Side-chain swaps in a nanobody against an MmcB-related protein

The target is the DNA repair protein MmcB-related protein from Alphaproteobacteria.

Target sequence: MEQTDVMSLDDTASAANPRIDDAQALMRGAARLLWHMGFSAIPEFILPDGRRADLAALGRKGEIIIVEIKSGIADFRADSKWTNYAGYCDRLYFAVSERFPRDVIPDDAGLIIADGFGGAIIRESPVLTLAPARRKALTLRFARAAADRLMRVGEPGTDTSPASA

Starting nanobody, numbered sequentially: QVQLVETGGGLVQAGGSLRLSCATSGFTISTKYLGWYRQAPGKERELVASILSGGRPYYADSVKGRFTISRDNAKNTISLEMNSLKPDDTAVYYCNIQSISLDGGSNWGQGTQVTVSS

The two are predicted to dock like this:
Amino acid sequence: MEQTDVMSLDDTASAANPRIDDAQALMRGAARLLWHMGFSAIPEFILPDGRRADLAALGRKGEIIIVEIKSGIADFRADSKWTNYAGYCDRLYFAVSERFPRDVIPDDAGLIIADGFGGAIIRESPVLTLAPARRKALTLRFARAAADRLMRVGEPGTDTSPASA
Amino acid sequence: QVQLVETGGGLVQAGGSLRLSCATSGFTISTKYLGWYRQAPGKERELVASILSGGRPYYADSVKGRFTISRDNAKNTISLEMNSLKPDDTAVYYCNIQSISLDGGSNWGQGTQVTVSS
């Protein structure tokens, strides 16, 4: 079965590890939600400071959205403050399952409830400050990352685990 | 022109039922996340229920088991069946397409008032 980097999901028998299944399902659901809202999303987007965003999405008017996937409390505790992403997007959301304890999610970030089939925004993200020069650089970085990944999908057997943009 | 018009609100006693309807036009209903939202006085608008093509609804915890969202593609409508109503369900109810926007957001209609008396 062919897999793409945009929806780089392994749907084989990983049901024995609920945290891995939850994260993959959350990723699919959040990406699907963003797609229906008119965004183009890619997973595992490398920011200019070297951090990896779980999902980054680009809107039709250049809106930049980051979604961080949290499948459990331990996963959330290991993460940096959301302010590490706030300088690189217009809105920041956490995506969690319906059963996730919502009270540990920062009040000043958006919240998505997702499963493997989609999601819902249950708390809007405030609009964050994104400098115009940084928006331009991020948009170019997004475009190049997406194009490079598309090229690799069309070239089977050329996998050289590079530091992708 | 995208239009969504809410109807079916009213006054009902606690424990009663209401059915809200949302007439849509100007888009393909099956390709959008549509939702029912509500706003009580002094509170922020909240998503109550949503539905996408494929029939997998989301419900807010406060209404789970009591409310049912449905879609009729032939009539271009979505509905919200509300049972076991509580005074805390009193609000103006709106339907809308779920969206993210930096420059104004969704165009909210006038909504339909639901009032639940104790």

All structures and outcomes here are computed, not measured by experiment.

1. Q: Binder Arg56, in CDR2, rests against target Phe117, while Asp103, in CDR3, has no steady partner. Is the interaction likely to be reinforced by R56K/D103V? A: No, likely undermined severely, so the starting design remains the reference. The mutant has no reliable pose, and neither swap can be singled out.

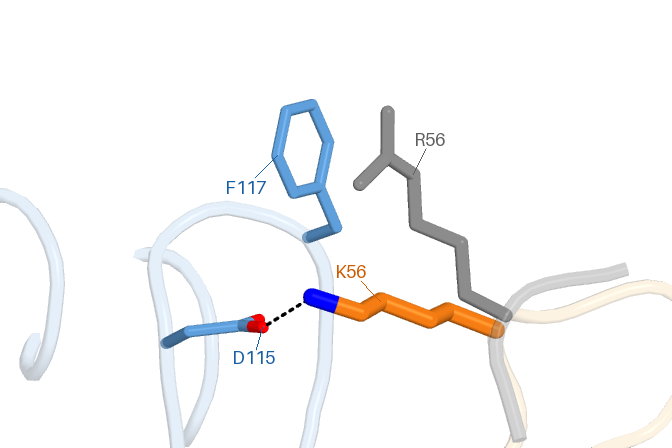
R56K near target Asp115 and Phe117, with the old side chain gray, the new one orange and target residues blue. These views use one predicted model apiece and draw its polar contacts as dashes; a bond that most other predictions lack is treated as absent in the text.

2. Q: Binder Leu52 lacks a steady contact, Arg56 meets target Phe117, and CDR3's Ser99 grazes target Met37 and Glu124. Should I expect L52A/R56T/S99N to boost binding? A: No, expect a steep decline. No dependable complex emerges to explain it.

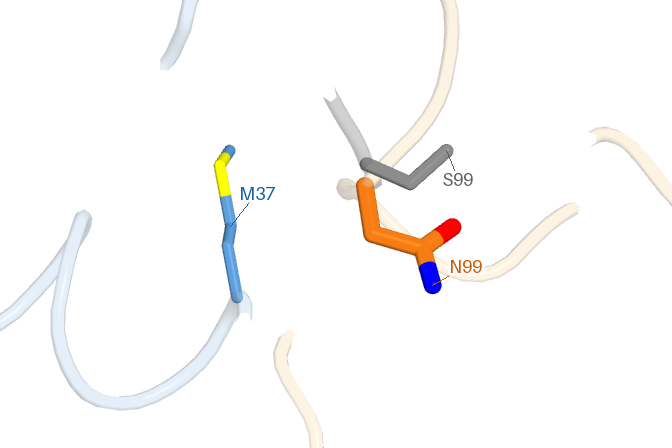
S99N, overlaid on the reference pose, near target Met37.

3. Q: Binder Ile100 sits among target Met37, Phe39, Tyr93 and Ile121. For predicted binding, is R56Y/S99F/I100L, which also puts rings at 56 and 99, an upgrade or a downgrade? A: A large downgrade, with no trustworthy pose. The rings may crowd the interface, though their effect cannot be separated from leucine's.

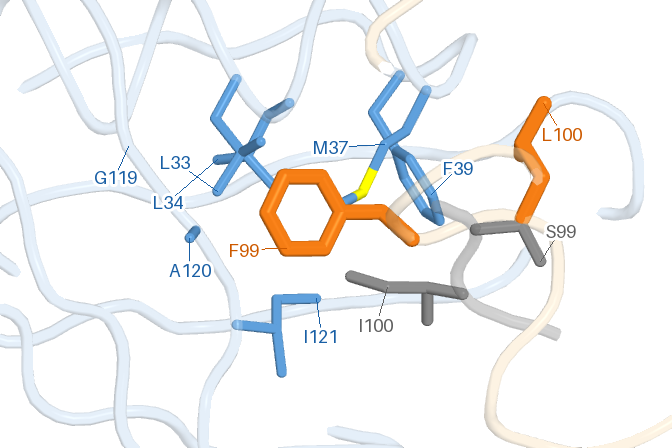
I100L and S99F, overlaid on the reference pose, near target Leu34, Met37, Phe39 and Ile121.

4. Q: Binder Tyr59 brushes target Glu98, Ser101's backbone hydrogen-bonds to target Arg91, and Leu102 lies against target Glu63, Asp90 and Arg91. What's the predicted effect of Y59S/S101R/L102Y on binding? A: Strongly negative. The mutant cannot be placed reliably, so repulsion between the new arginine and target Arg91 is only a guess.

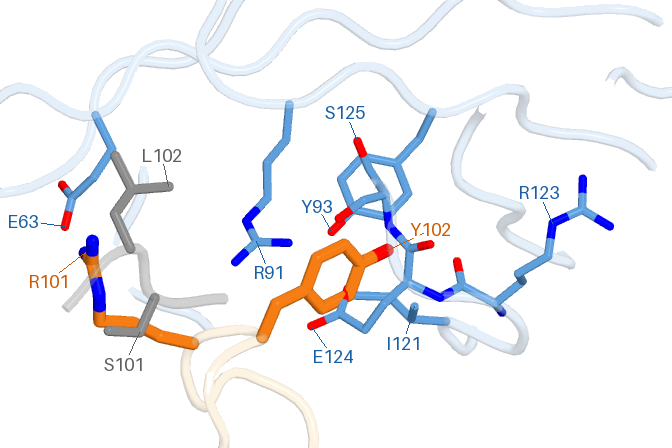
L102Y and S101R, overlaid on the reference pose, near target Glu63, Arg91 and Glu124.

5. Q: In CDR1, Thr31's backbone hydrogen-bonds to target His36, while CDR2's Tyr58 covers target Ile113, Ala120 and Ile122. Is the interaction likely to be reinforced by T31K/R56I/Y58R/S99D? A: No, likely undermined badly, leaving no credible pose. A charge at 58 plausibly suits that hydrophobic patch poorly, but the other swaps may contribute.

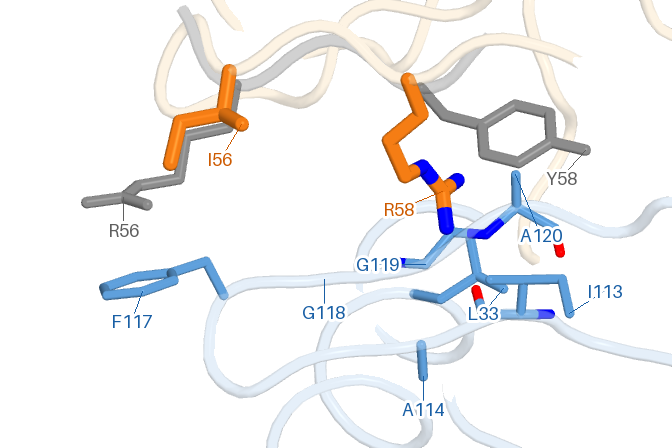
Y58R and R56I, overlaid on the reference pose, near target Ile113, Phe117 and Ala120.

6. Q: R56M/I100V removes the binder's charge beside target Phe117 and shortens its side chain in the pocket around target Phe39. Should I expect it to boost binding? A: No, expect a sharp decline. The pose is uncertain; valine may underfill the pocket, but it is not tested alone.

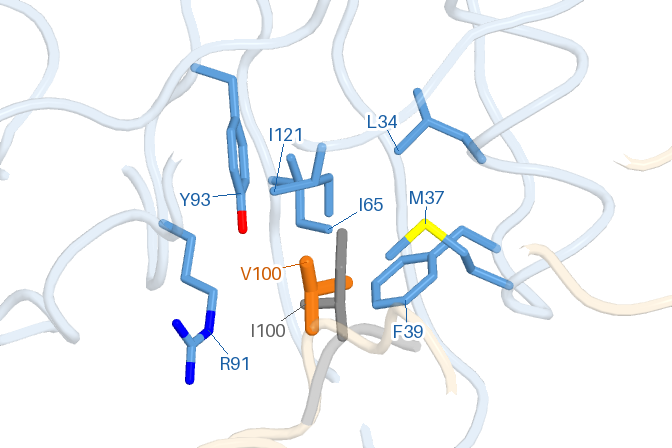
I100V among target Met37, Phe39, Tyr93 and Ile121.

7. Q: T31Y/I100V pairs the same pocket swap with a ring at binder Thr31, whose backbone bonds to target His36. For predicted binding, is this an upgrade or a downgrade? A: A large downgrade, again without a dependable pose. Valine is common to both mutants, which adds to the suspicion without proving it.

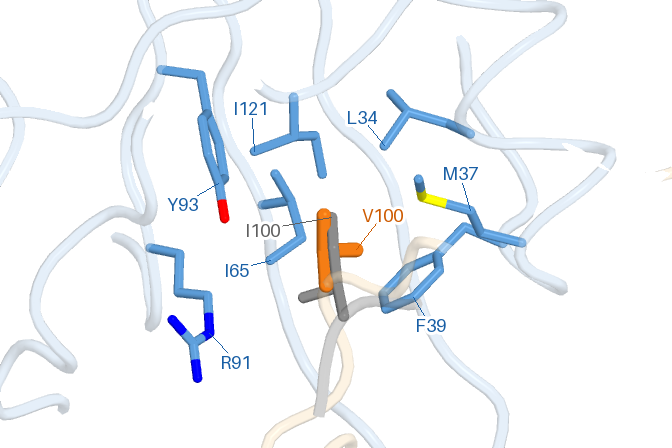
I100V near target Leu34, Met37, Phe39 and Ile65.

8. Q: Binder Leu52 has no steady partner, Ile100 occupies the hydrophobic pocket, and Leu102 leans on target Glu63, Asp90 and Arg91. What's the predicted effect of L52N/I100L/L102A on binding? A: Positive, and this mutant becomes the reference. Leu100 keeps the pocket contacts, reaches target Leu34 and hydrogen-bonds through its backbone to target Arg91 and Tyr93. Ala102's backbone bonds to target Glu124, Ser101 loses its bond, and Asn52 remains unengaged. A smaller residue at 102 may let CDR3 settle closer to these polar groups.

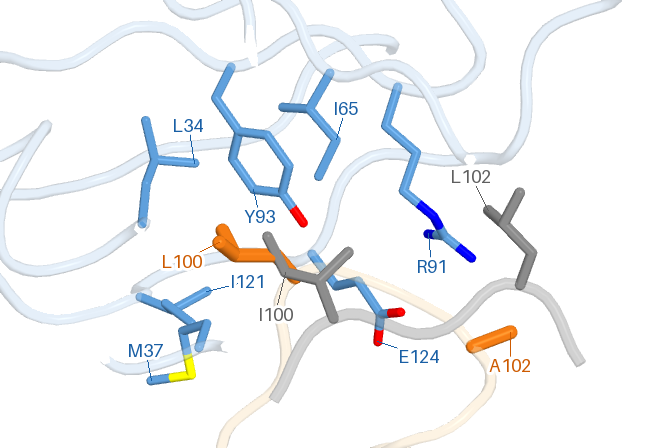
I100L and L102A near target Leu34, Arg91, Tyr93 and Glu124.

9. Q: Binder Tyr33 touches target Leu33, His36 and Met37, while Tyr58 now bonds to target Arg102 and covers Ala120 and Ile122. Binder Asn52 and Ser101 make little or no contact. Is the interaction likely to be reinforced by Y33L/N52H/Y58M/S101L? A: No, likely undermined. His52 bonds to target Asp115, and Leu101 meets target Phe39, Glu63 and Arg91. However, Leu33 loses target Leu33, Met58 trades target Arg102 and Ile122 for Ile113, and Leu100 loses target Leu34. These losses may outweigh the gains.

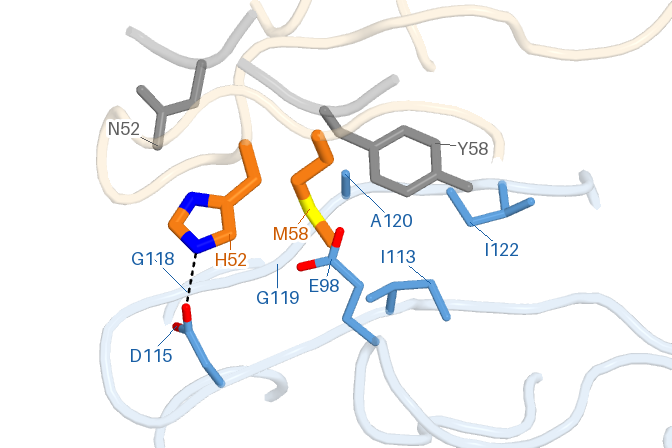
Y58M and N52H near target Ile113, Asp115, Ala120 and Ile122.

10. Q: In the reference, Arg56 forms a salt bridge with target Asp115, Tyr58 covers target Ala120 and Ile122, and Ser50 and Ser101 only skim the target. Should I expect S50N/R56Q/Y58S/S101F to boost binding? A: No, expect a steep decline, with no reliable placement. Serine at 58 may leave the hydrophobic patch bare, though the swaps cannot be disentangled.

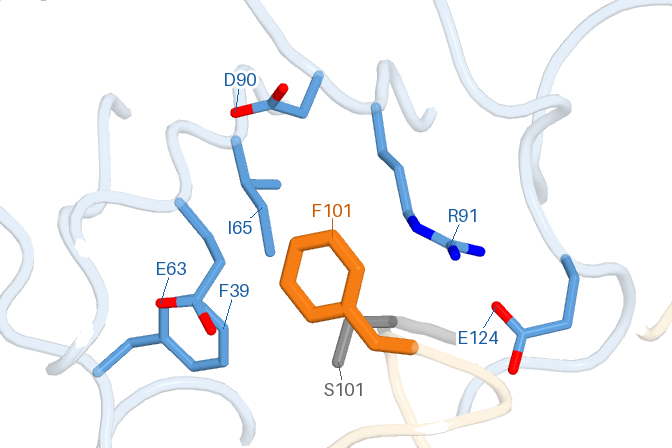
S101F near target Phe39, Glu63, Arg91 and Glu124.

11. Q: Binder Tyr33 lies on the target helix bearing His36, Arg56 pairs with target Asp115, Tyr58 bonds to target Arg102, and Leu100 fills the pocket. For predicted binding, is Y33T/R56M/Y58F/L100I an upgrade or a downgrade? A: An upgrade, and the new reference. The pose shifts: Thr33 bonds to target Gly119's backbone and touches Ala120, Phe58 meets target Arg102, Ile113 and Ile122, and Ile100 holds the pocket. Binder Lys32 and Asn52 gain hydrogen bonds to target His36 and Asp115, respectively, while binder positions 56 and 64 lose salt bridges. The smaller residue at 33 may permit a better overall fit.

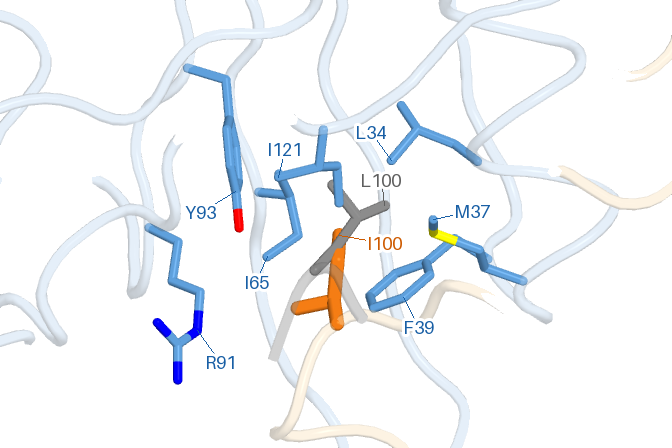
L100I among target Met37, Phe39, Tyr93 and Ile121.

12. Q: Binder Ser50 grazes target Ala120, and Ser99 brushes target Met37 and Ile121. What's the predicted effect of S50P/S99N on binding? A: Positive, so both swaps join the reference. Pro50 sits against target Ala120, whereas Asn99 only skims target Met37 and Glu124. The added nonpolar contact is a plausible reason, but neither swap is isolated.

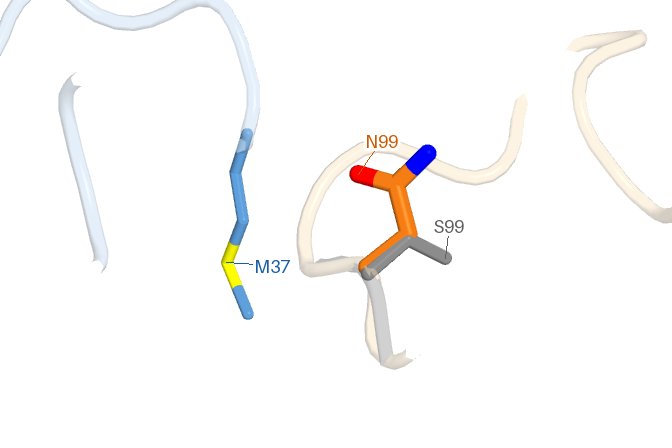
S99N beside target Met37.

13. Q: Binder Thr31 touches target His36, Thr33 bonds to target Gly119, Phe58 covers the hydrophobic patch, and Ser101 has no steady partner. Is the interaction likely to be reinforced by T31H/T33Y/F58L/S101D? A: No, likely undermined severely, with no credible pose. Earlier references accommodate tyrosine at 33, but it may not suit the shifted arrangement. Losing the ring at 58 could also matter.

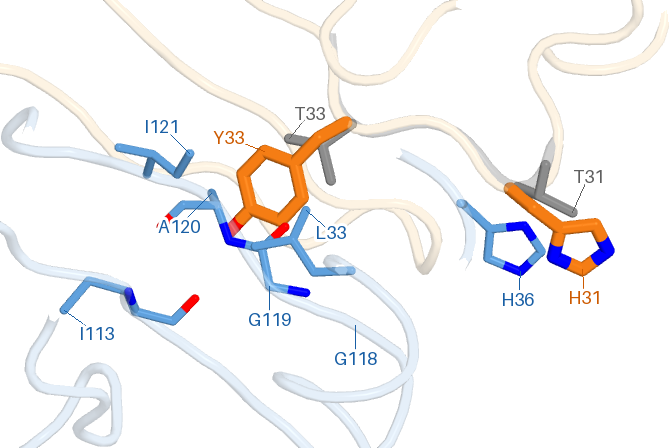
T33Y and T31H, overlaid on the reference pose, near target His36, Gly119 and Ala120.

14. Q: Binder Asn52 hydrogen-bonds to target Asp115 and lies against Gly118 and Gly119, while binder Gly54 grazes target Phe117. Should I expect N52T/G54L to boost binding? A: No, expect a sharp decline. Leu54 reaches target Phe117, but Thr52 keeps only target Gly119. Binder Met56, Phe58 and Asp103 lose target Asp115, Arg102 and Lys61, respectively. Threonine may be too short for the hydrogen bond, and replacing glycine may strain the loop.

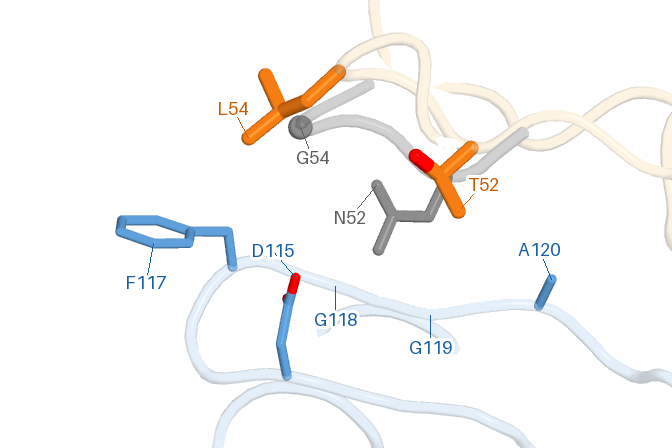
N52T and G54L near target Asp115, Phe117 and Gly119.

15. Q: Binder Gln98 lies against target Ile121 and hydrogen-bonds to its backbone, while Ser101 is unengaged. For predicted binding, is Q98V/S101H an upgrade or a downgrade? A: A large downgrade, without a trustworthy pose. Valine's side chain cannot make that bond, a plausible cause, although histidine may contribute.

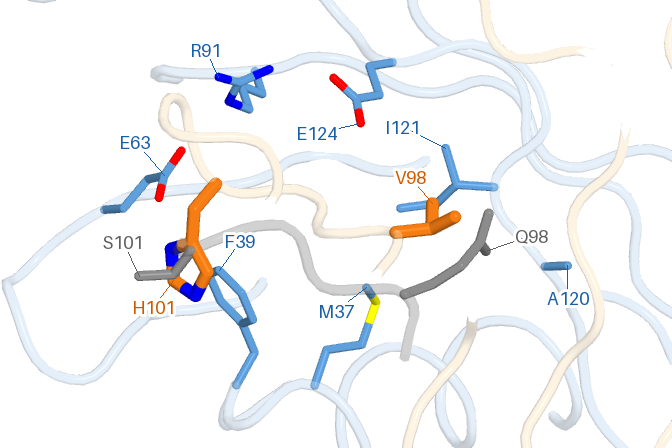
S101H and Q98V near target Phe39, Arg91 and Ile121.

16. Q: Binder Thr33 and Asn52 bond to target Gly119 and Asp115, respectively, Pro50 touches target Ala120, and Asp103 forms a salt bridge with target Lys61. What's the predicted effect of T33S/P50S/N52L/D103R on binding? A: Strongly negative, and the reference stands. No dependable complex emerges. Leucine cannot replace asparagine's hydrogen bond, and arginine may repel target Lys61, so either could play a part.

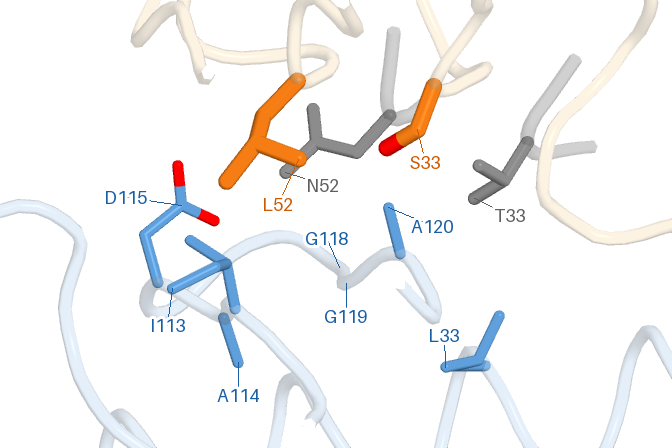
N52L and T33S near target Asp115, Gly119 and Ala120.

The best design is mutant 12, predicted to bind far better than the start. It carries Y33T/S50P/L52N/R56M/Y58F/S99N/L102A, with Ile100 restored.

Final sequence: QVQLVETGGGLVQAGGSLRLSCATSGFTISTKTLGWYRQAPGKERELVAPINSGGMPFYADSVKGRFTISRDNAKNTISLEMNSLKPDDTAVYYCNIQNISADGGSNWGQGTQVTVSS

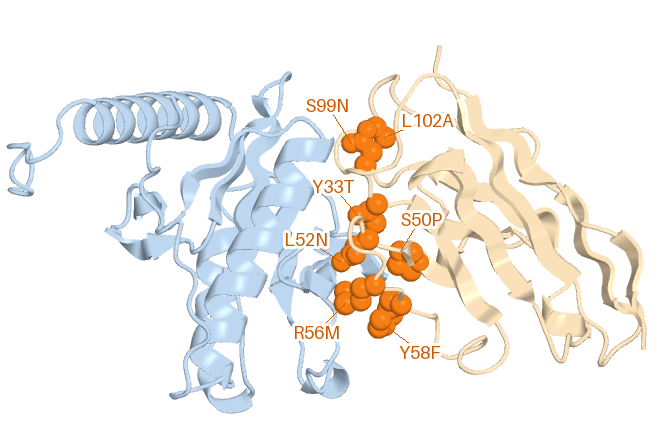
The whole final complex, with the target pale blue, the binder pale orange and side chains that differ from the start as orange spheres.

The predictions favor two hydrophobic anchors on the binder: isoleucine or leucine at 100, among target Met37, Phe39, Tyr93 and Ile121, and an aromatic ring at 58, over target Ile113 and Ile122. In the best model, binder Leu47, Pro50 and Met56 extend the nonpolar contact, and Thr31 and Lys32 engage target His36.

They also favor well-placed polar groups: binder Thr33, Ser53 and Gln98 bonding to the target backbone at Gly119, Phe117 and Ile121, respectively, Asn52 bonding to target Asp115, and Asp103 pairing with target Lys61. They lean against valine at 100, nonaromatic residues at 58, bulky residues at 101, and removing the polar partners at 52, 98 or 103. Because every mutant combines swaps, each preference remains an inference.